Q: How does a small protein grip a site made of an exposed strand edge, whose backbone needs hydrogen-bond partners, and neighboring aromatic and aliphatic side chains that need shelter from water? The target is a phage tail assembly chaperone-like domain-containing protein from Brevundimonas, and the binder is a 64-residue minibinder.

Target: MSIVFSPSTRAFYPIDTWPHDLPDDIVAVEARVHARLFEDLGAGKILDVDANGYPVAVVAPSPSASELASQARRRRDREIADLQWLIERHRGEAALNLSTTLTHEDYLLVLRHVQDLRDVPEQDHFPSVIDWPVLPEEILATGA

Starting binder: GRQVIVTIRRKKSGLYNVERNVDGEVEREELDREELKEYVKRVRKRYPNYIIYYMGPEDEEDDQ

Predicted structure:
């Protein structure tokens, strides 16, 4: 499979089977290089273009403090959201006077974990260093 | 940054299977040619670190 890259469209094209016009600025890309780029770019490196128009994978710039804080808040929100079903189930079981799947003690650990997640931005070295709260896996497993 | 990888494969029907990977979150769509053009425009406008992979015909790979 012959592969070309266009800097202007930041796209790789399969020249033998591409049914449309190609951009004017294509360069040939060896199959091994294309595969290496696919792996590197999928792993978090970013696509750049060298002086001759060839694609290269470069290490992404370090995030700013603002970007790190945003990433941390998104992680916190996702982890809290993933736990809502445990909390809702426990409340429903308790409200119906059923035997609860979580013990009272384990339910309190879940609530404490959510609170610790909410407090992540208050940590002394946030967002540069974050001590992410850890919930024991056995509590998560009871939710299956 | 928010890196976007778009993989596009043409089907025998003339439609395109489009896979968008944003930081590990994968979405898949099937688009016609006109929809694909607009889709790619939206990706380029929204994501500063986009990459487009146009792949060979899916039908040959489906035969395997």
């Amino acid at each position: 499979m012959s592969i070309v890259f266009s800097p202007s469209t930041r796209a790789f094209y399969p020249i033998d089977t591409w049914p449309h016009d190609l951009p004017d600025d294509i360069v040939a890309v060896e199959a091994r290089v294309h595969a290496r780029l696919f792996e590197d770019l999928g792993a978090g490196k970013i696509l750049d273009v060298d002086a001759n128009g060839y694609p290269v994978a470069v290490v992404a710039p370090s995030p700013s403090a603002s970007e790190l804080a945003s990433q941390a808040r998104r992680r916190r929100d996702r982890e809290i959201a993933d736990l809502q079903w445990l909390i809702e189930r426990h409340r429903g079981e308790a409200a119906l006077n059923l035997s609860t799947t979580l013990t009272h003690e384990d339910y309190l650990l879940v609530l404490r974990h959510v609170q610790d997640l909410r407090d992540v931005p208050e940590q002394d070295h946030f967002p540069s260093v974050i001590d992410w709260p850890v919930l024991p896996e056995e509590i998560l497993a009871t939710g299956a | 940054g928010r890196q976007v990888i778009v993989t596009i494969r043409r089907k025998k029907s003339g439609l395109y299977n489009v896979e968008r990977n944003v930081d590990g979150e994968v979405e898949r769509e099937e688009l016609d040619r006109e929809e694909l053009k607009e889709y790619v425009k939206r990706v380029r406008k929204r994501y500063p670190n986009y990459i487009i992979y146009y792949m060979g015909p899916e039908d040959e790979e489906d035969d395997q």

A: The starting design lays its fourth strand along that edge, with binder I52 and Y54 pairing backbone to backbone with target R10 and F12. Binder I51 and Y53 face a hydrophobic patch around target F12, F38 and L41. All structures and outcomes here come from computer prediction, and none is confirmed by experiment.

Q: Each candidate mutates the best binder so far, the reference, and is compared with it. What comes of R44W in the first helix, with M55I in the loop after the fourth strand?

A: Computed binding goes down sharply. Binder R44 only grazes target T9, and M55 only grazes target P14, yet the candidate has no reliable docked structure. Such faint contacts do not explain the loss.

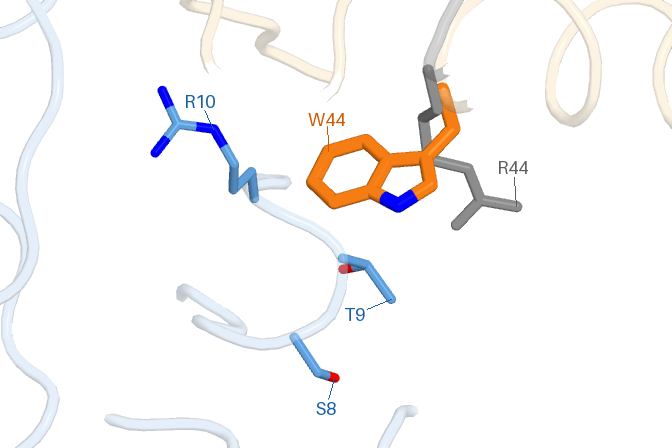
R44W near target S8, T9 and R10, overlaid on the earlier pose, with the old side chain gray, the new one orange and target residues blue. In every panel, a dashed line is a polar contact in that particular model; the text goes by what most predictions agree on, which may be fewer bonds.

Q: What about Y54F on the fourth strand, with P57I in the following loop?

A: This pair is predicted to bind far more weakly. In the reference, Y54 lies against target A11, F12, Y13 and W18, and P57 rests on target T17. The model cannot place the candidate with confidence. Losing either the tyrosine hydroxyl or the proline's rigidity could be responsible.

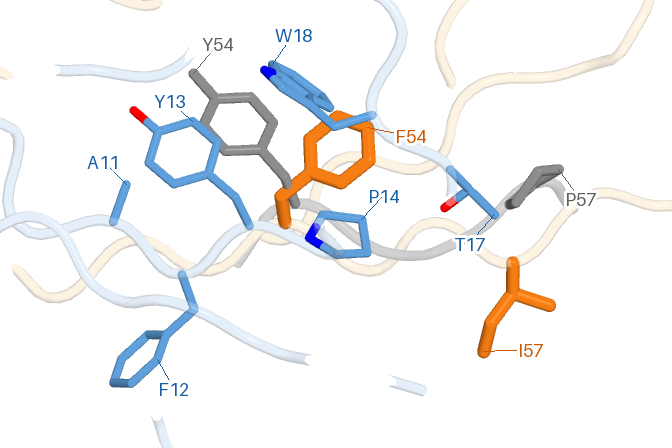
Y54F and P57I overlaid on the earlier pose, with target A11 to P14, T17 and W18.

Q: And Y54L, with N49L just before that strand?

A: It underperforms badly in silico, again without a dependable pose. Binder N49 hardly reaches target R10, while Y54 is extensively packed. Replacing the flat ring with a branched side chain is the likelier cause, though the two mutations are not separated.

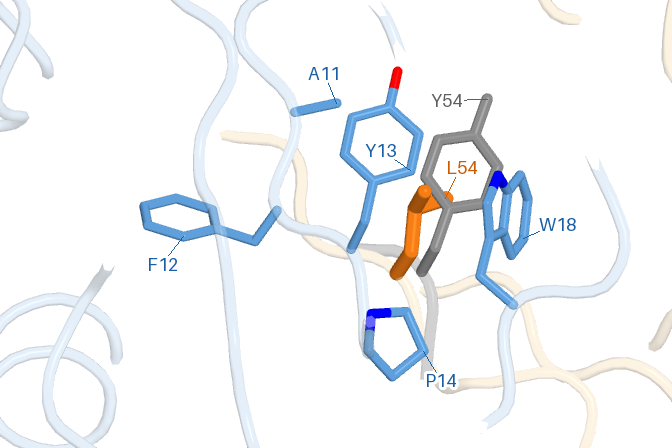
Y54L overlaid on the earlier pose, with target A11 to P14 and W18.

Q: What does I51V, on the fourth strand, do alone?

A: Computed binding goes up, and this candidate becomes the reference. Valine touches the same target residues as isoleucine, F12, L41 and L47, while binder Q3 loses its hydrogen bond to the target L41 backbone. The contacts show no obvious gain. Perhaps the shorter side chain, still well suited to a strand, fits the patch more easily.

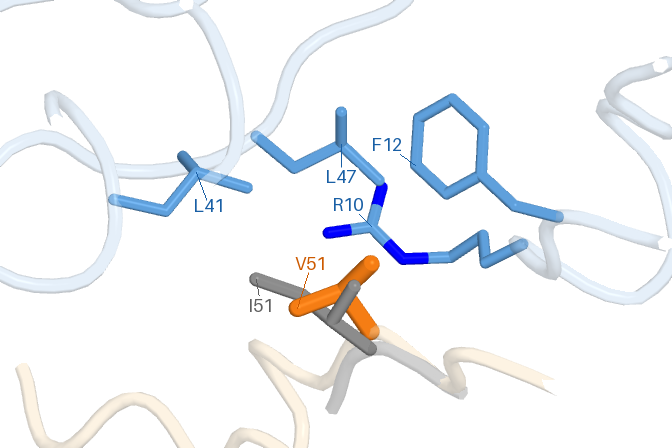
I51V beside target R10, F12, L41 and L47.

Q: How does Q3M, near the amino terminus, fare with I52Y on the fourth strand?

A: The candidate is predicted to bind much more weakly, and its placement is uncertain. In the reference, Q3 hydrogen-bonds to the backbone of target K45 and L47 and touches target I46. Methionine lacks the amide for those bonds. Tyrosine also adds bulk where I52 meets target A11, so either mutation could be at fault.

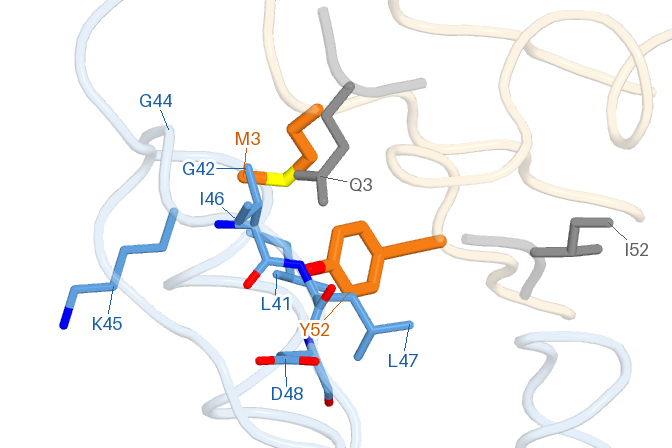
I52Y and Q3M overlaid on the earlier pose, with target L41, G42 and G44 to D48.

Q: Take R33Y in the first helix and G56P in the loop after the fourth strand.

A: Together they outperform the reference in silico, and both are carried forward. Y33 keeps the packing on target H20 but gives up the arginine's hydrogen bond to it. Where G56 only brushes target P14 and T17, P56 packs against target M1 and P14. Proline may help by adding nonpolar surface and stiffening the loop, but the gain belongs to the pair.

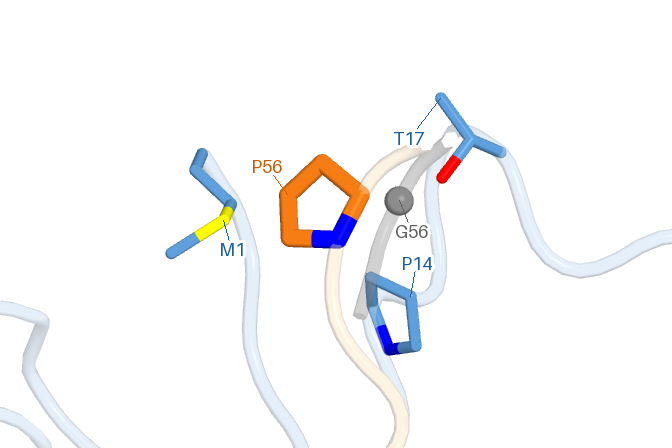
G56P beside target M1, P14 and T17.

Q: What happens with I8V on the first strand and Y53F on the fourth?

A: This candidate is predicted to bind more tightly, so both mutations join the reference. Binder position 8 has no lasting target contact either way. F53 keeps the tyrosine's packing on target F12, H34, F38 and L41, without its hydrogen bond to the F38 backbone. Binder R44 also loses a bond to the target T9 backbone. Phenylalanine may sit comfortably in these oily surroundings, but I8V could contribute indirectly.

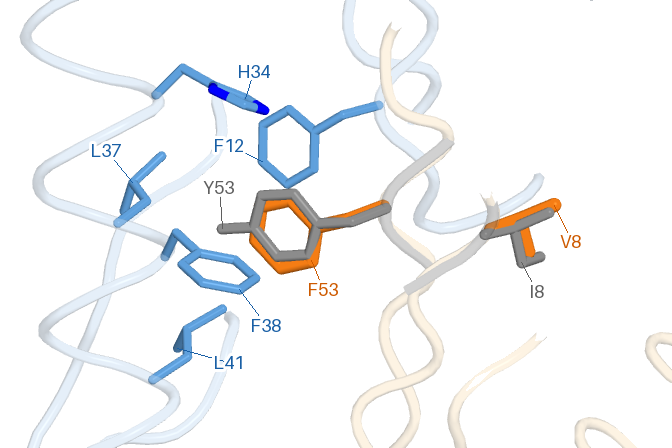
Y53F, from the candidate also carrying I8V, among target F12, H34, L37, F38 and L41.

Q: And I52M by itself?

A: Computed binding is essentially unchanged, and the reference stays. Methionine preserves the backbone pairing with target R10 and F12 and the packing on target A11, consistent with a position that works largely through its main chain. Elsewhere, binder Y50 gains a hydrogen bond to the target T9 backbone, and binder Q3 loses one to target K45.

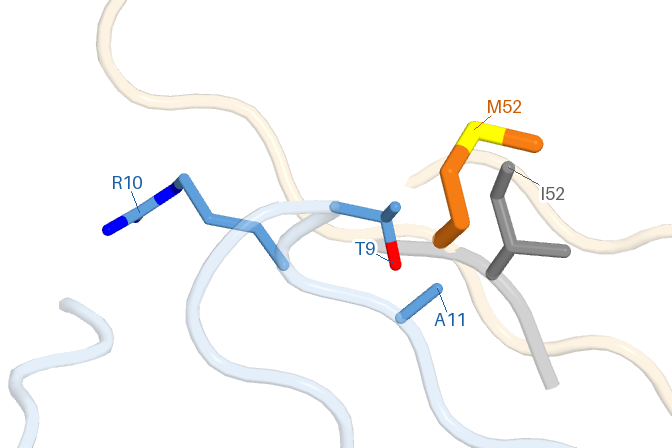
I52M beside target T9, R10 and A11.

Q: What follows from the prolines R44P and M55P?

A: Computed binding goes down. Binder position 44 stops touching target T9, and position 55 trades packing on target H34 for a glancing contact with target P14. Binder Y50 gains a bond to the target T9 backbone and P56 reaches target I3, evidently without compensating. Proline lacks a backbone hydrogen-bond donor, so it may also disturb the helix at position 44.

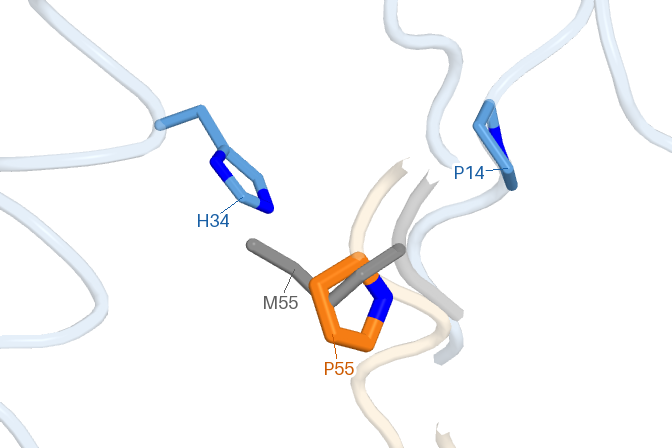
M55P with target P14 and H34.

Q: How about Y50K and I52L, both on the fourth strand?

A: They underperform by a wide margin in silico, and no trustworthy pose emerges. In the reference, Y50 packs on target T9 and R10 and makes a backbone hydrogen bond to R10, while I52 continues the pairing. Lysine removes a ring and brings positive charge near that arginine, and leucine favors strands less than isoleucine does. Either might unsettle the pairing.

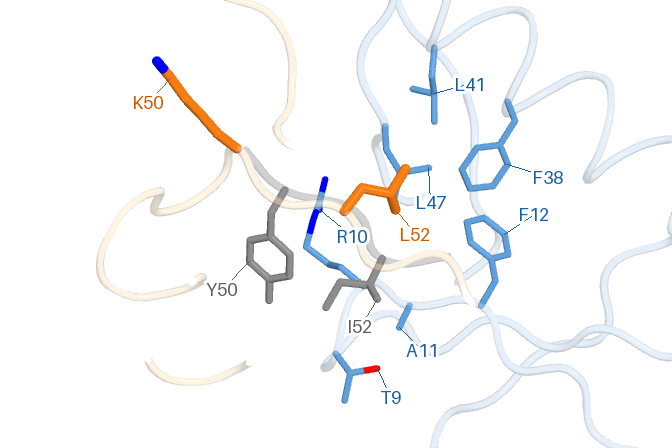
I52L and Y50K with target T9 to F12, F38, L41 and L47.

Q: What is the result of F53I with P57H?

A: The pair is predicted to bind more weakly. I53 retains only target F38 from the phenylalanine's partners, and H57 lets go of target T17. Binder M55 also leaves target H34. Binder R44 regains its bond to target T9 and Y54 picks up target P14, but the lost packing probably outweighs this. Neither mutation can be singled out.

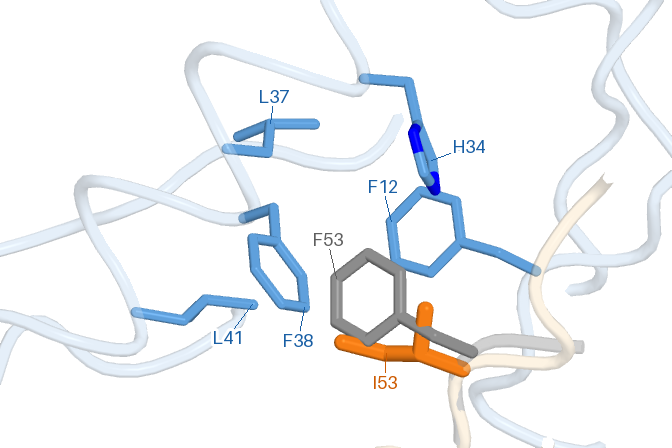
F53I among target F12, H34, L37, F38 and L41.

Q: And F53D, with G1S at the amino terminus?

A: It performs about level with the reference in silico and is not kept. Binder position 1 stays clear of the target. D53 abandons target F12 and L41 but still touches target F38 and hydrogen-bonds to target H34. Binder V51 now reaches F38 too, while M55 loses H34. The polar bond may offset the lost packing, so a ring here does not appear essential.

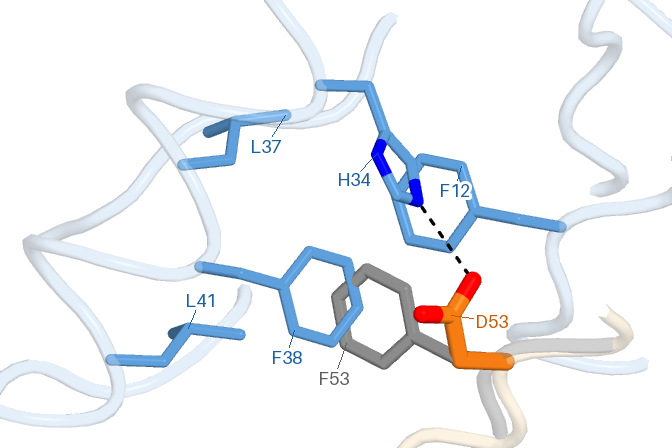
F53D among target F12, H34, L37, F38 and L41.

Q: What does V51A do?

A: Computed binding holds steady, and valine stays. Alanine keeps target L47 but no longer reaches target F12 or L41. Since isoleucine reaches them all and does worse than valine, more packing at this position does not seem to bring an advantage.

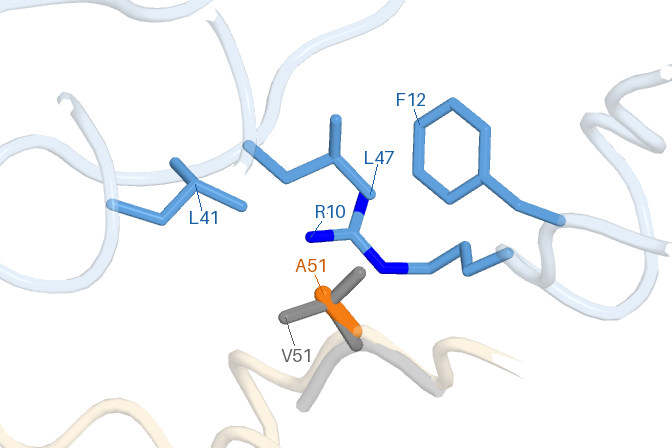
V51A beside target R10, F12, L41 and L47.

Q: How does E34K in the first helix go with I52V?

A: The candidate is predicted to bind about as tightly as the reference, which remains in place. The charge reversal falls at a binder position with no stable target contact. V52 keeps the pairing with target R10 and F12 and the contact with target A11, again suggesting some freedom in this side chain.

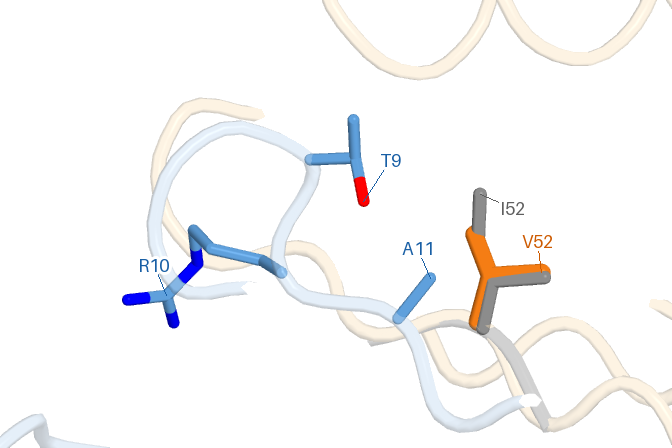
I52V beside target T9, R10 and A11.

Q: And Y50W alone?

A: There is no real change in computed binding, so tyrosine is retained. W50 keeps the packing and backbone hydrogen bond with target R10, and exchanges packing on target T9 for a hydrogen bond to its backbone. Either ring can apparently lie against the arginine.

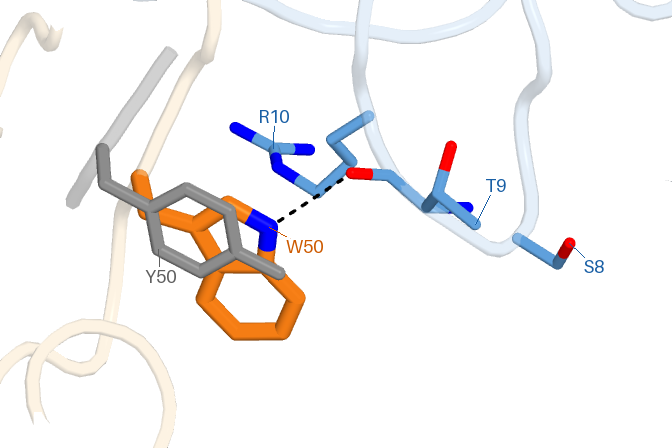
Y50W beside target S8, T9 and R10.

Q: What about V51L together with Y54N?

A: Computed binding drops steeply. L51 leaves target F12, L41 and L47 and merely skims target R10. N54 loses the tyrosine's packing and backbone pairing, keeping a faint touch on target F12. Binder I5 and F53 lose target L41, and M55 loses target H34, although binder Y16 gains target W18. The strand seems to come loose, but the blame cannot be divided.

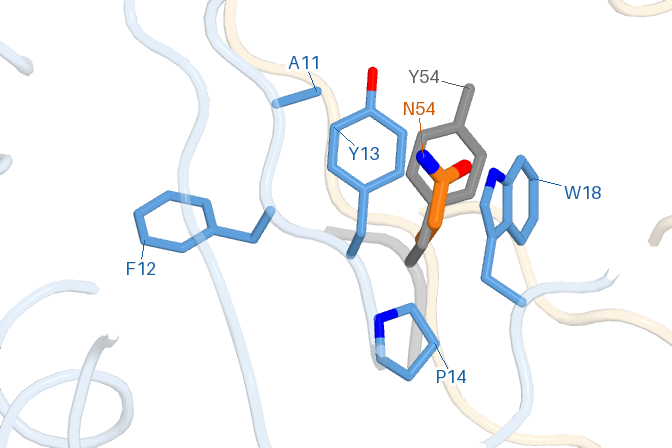
Y54N with target A11 to P14 and W18.

Q: And Y54Q on its own?

A: It is predicted to bind far more weakly. Glutamine scarcely meets target F12, and both the packing on target A11, Y13 and W18 and the backbone pairing disappear. Here the loss traces to binder position 54 alone. The tyrosine side chain probably holds this end of the strand where its backbone can pair.

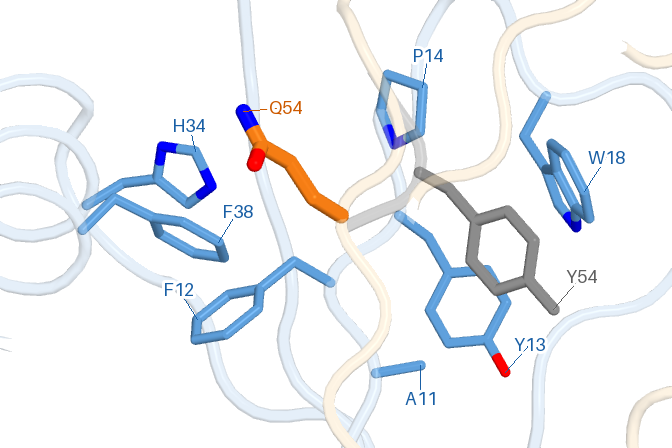
Y54Q with target A11 to P14, W18, H34 and F38.

Q: Which design comes out best overall?

A: The one carrying I8V, R33Y, I51V, Y53F and G56P. It far outperforms the starting design in silico, and its interface is modelled with confidence.

Final binder: GRQVIVTVRRKKSGLYNVERNVDGEVEREELDYEELKEYVKRVRKRYPNYVIFYMPPEDEEDDQ

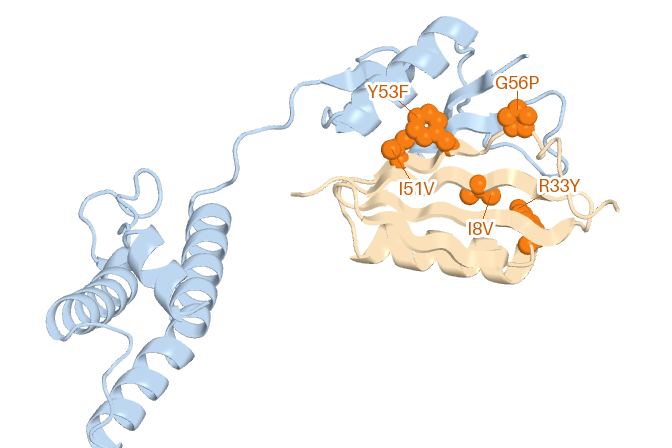
The whole final complex, with the target pale blue, the binder pale orange and side chains that differ from the start as orange spheres.

Q: What does this target want from a binder?

A: The predictions favor a strand, binder positions 50 to 54, paired with the target backbone at R10 and F12. They favor tyrosine at 54, against target Y13 and W18. Every candidate replacing it does far worse, even with phenylalanine, though only glutamine appears alone.

Along that strand, position 50 accepts tyrosine or tryptophan against target R10. Position 51 suits a small nonpolar residue, valine or alanine, near target L47. Position 52 accepts isoleucine, valine or methionine. At 53, phenylalanine covers the hydrophobic patch, though aspartate bonded to target H34 fares comparably.

Around the strand, the favored design has Q3 bonding to the backbone of target K45 and L47, I5 on target L41, Y16 and Y33 at target H20, M55 on target H34, and prolines at 56 and 57 against target P14 and T17.

The predictions argue most clearly against replacing Y54. With less certainty, because these mutations come only in pairs, they also disfavor lysine at 50, leucine or tyrosine at 52, isoleucine at 53, and replacing Q3, R44, M55 or P57.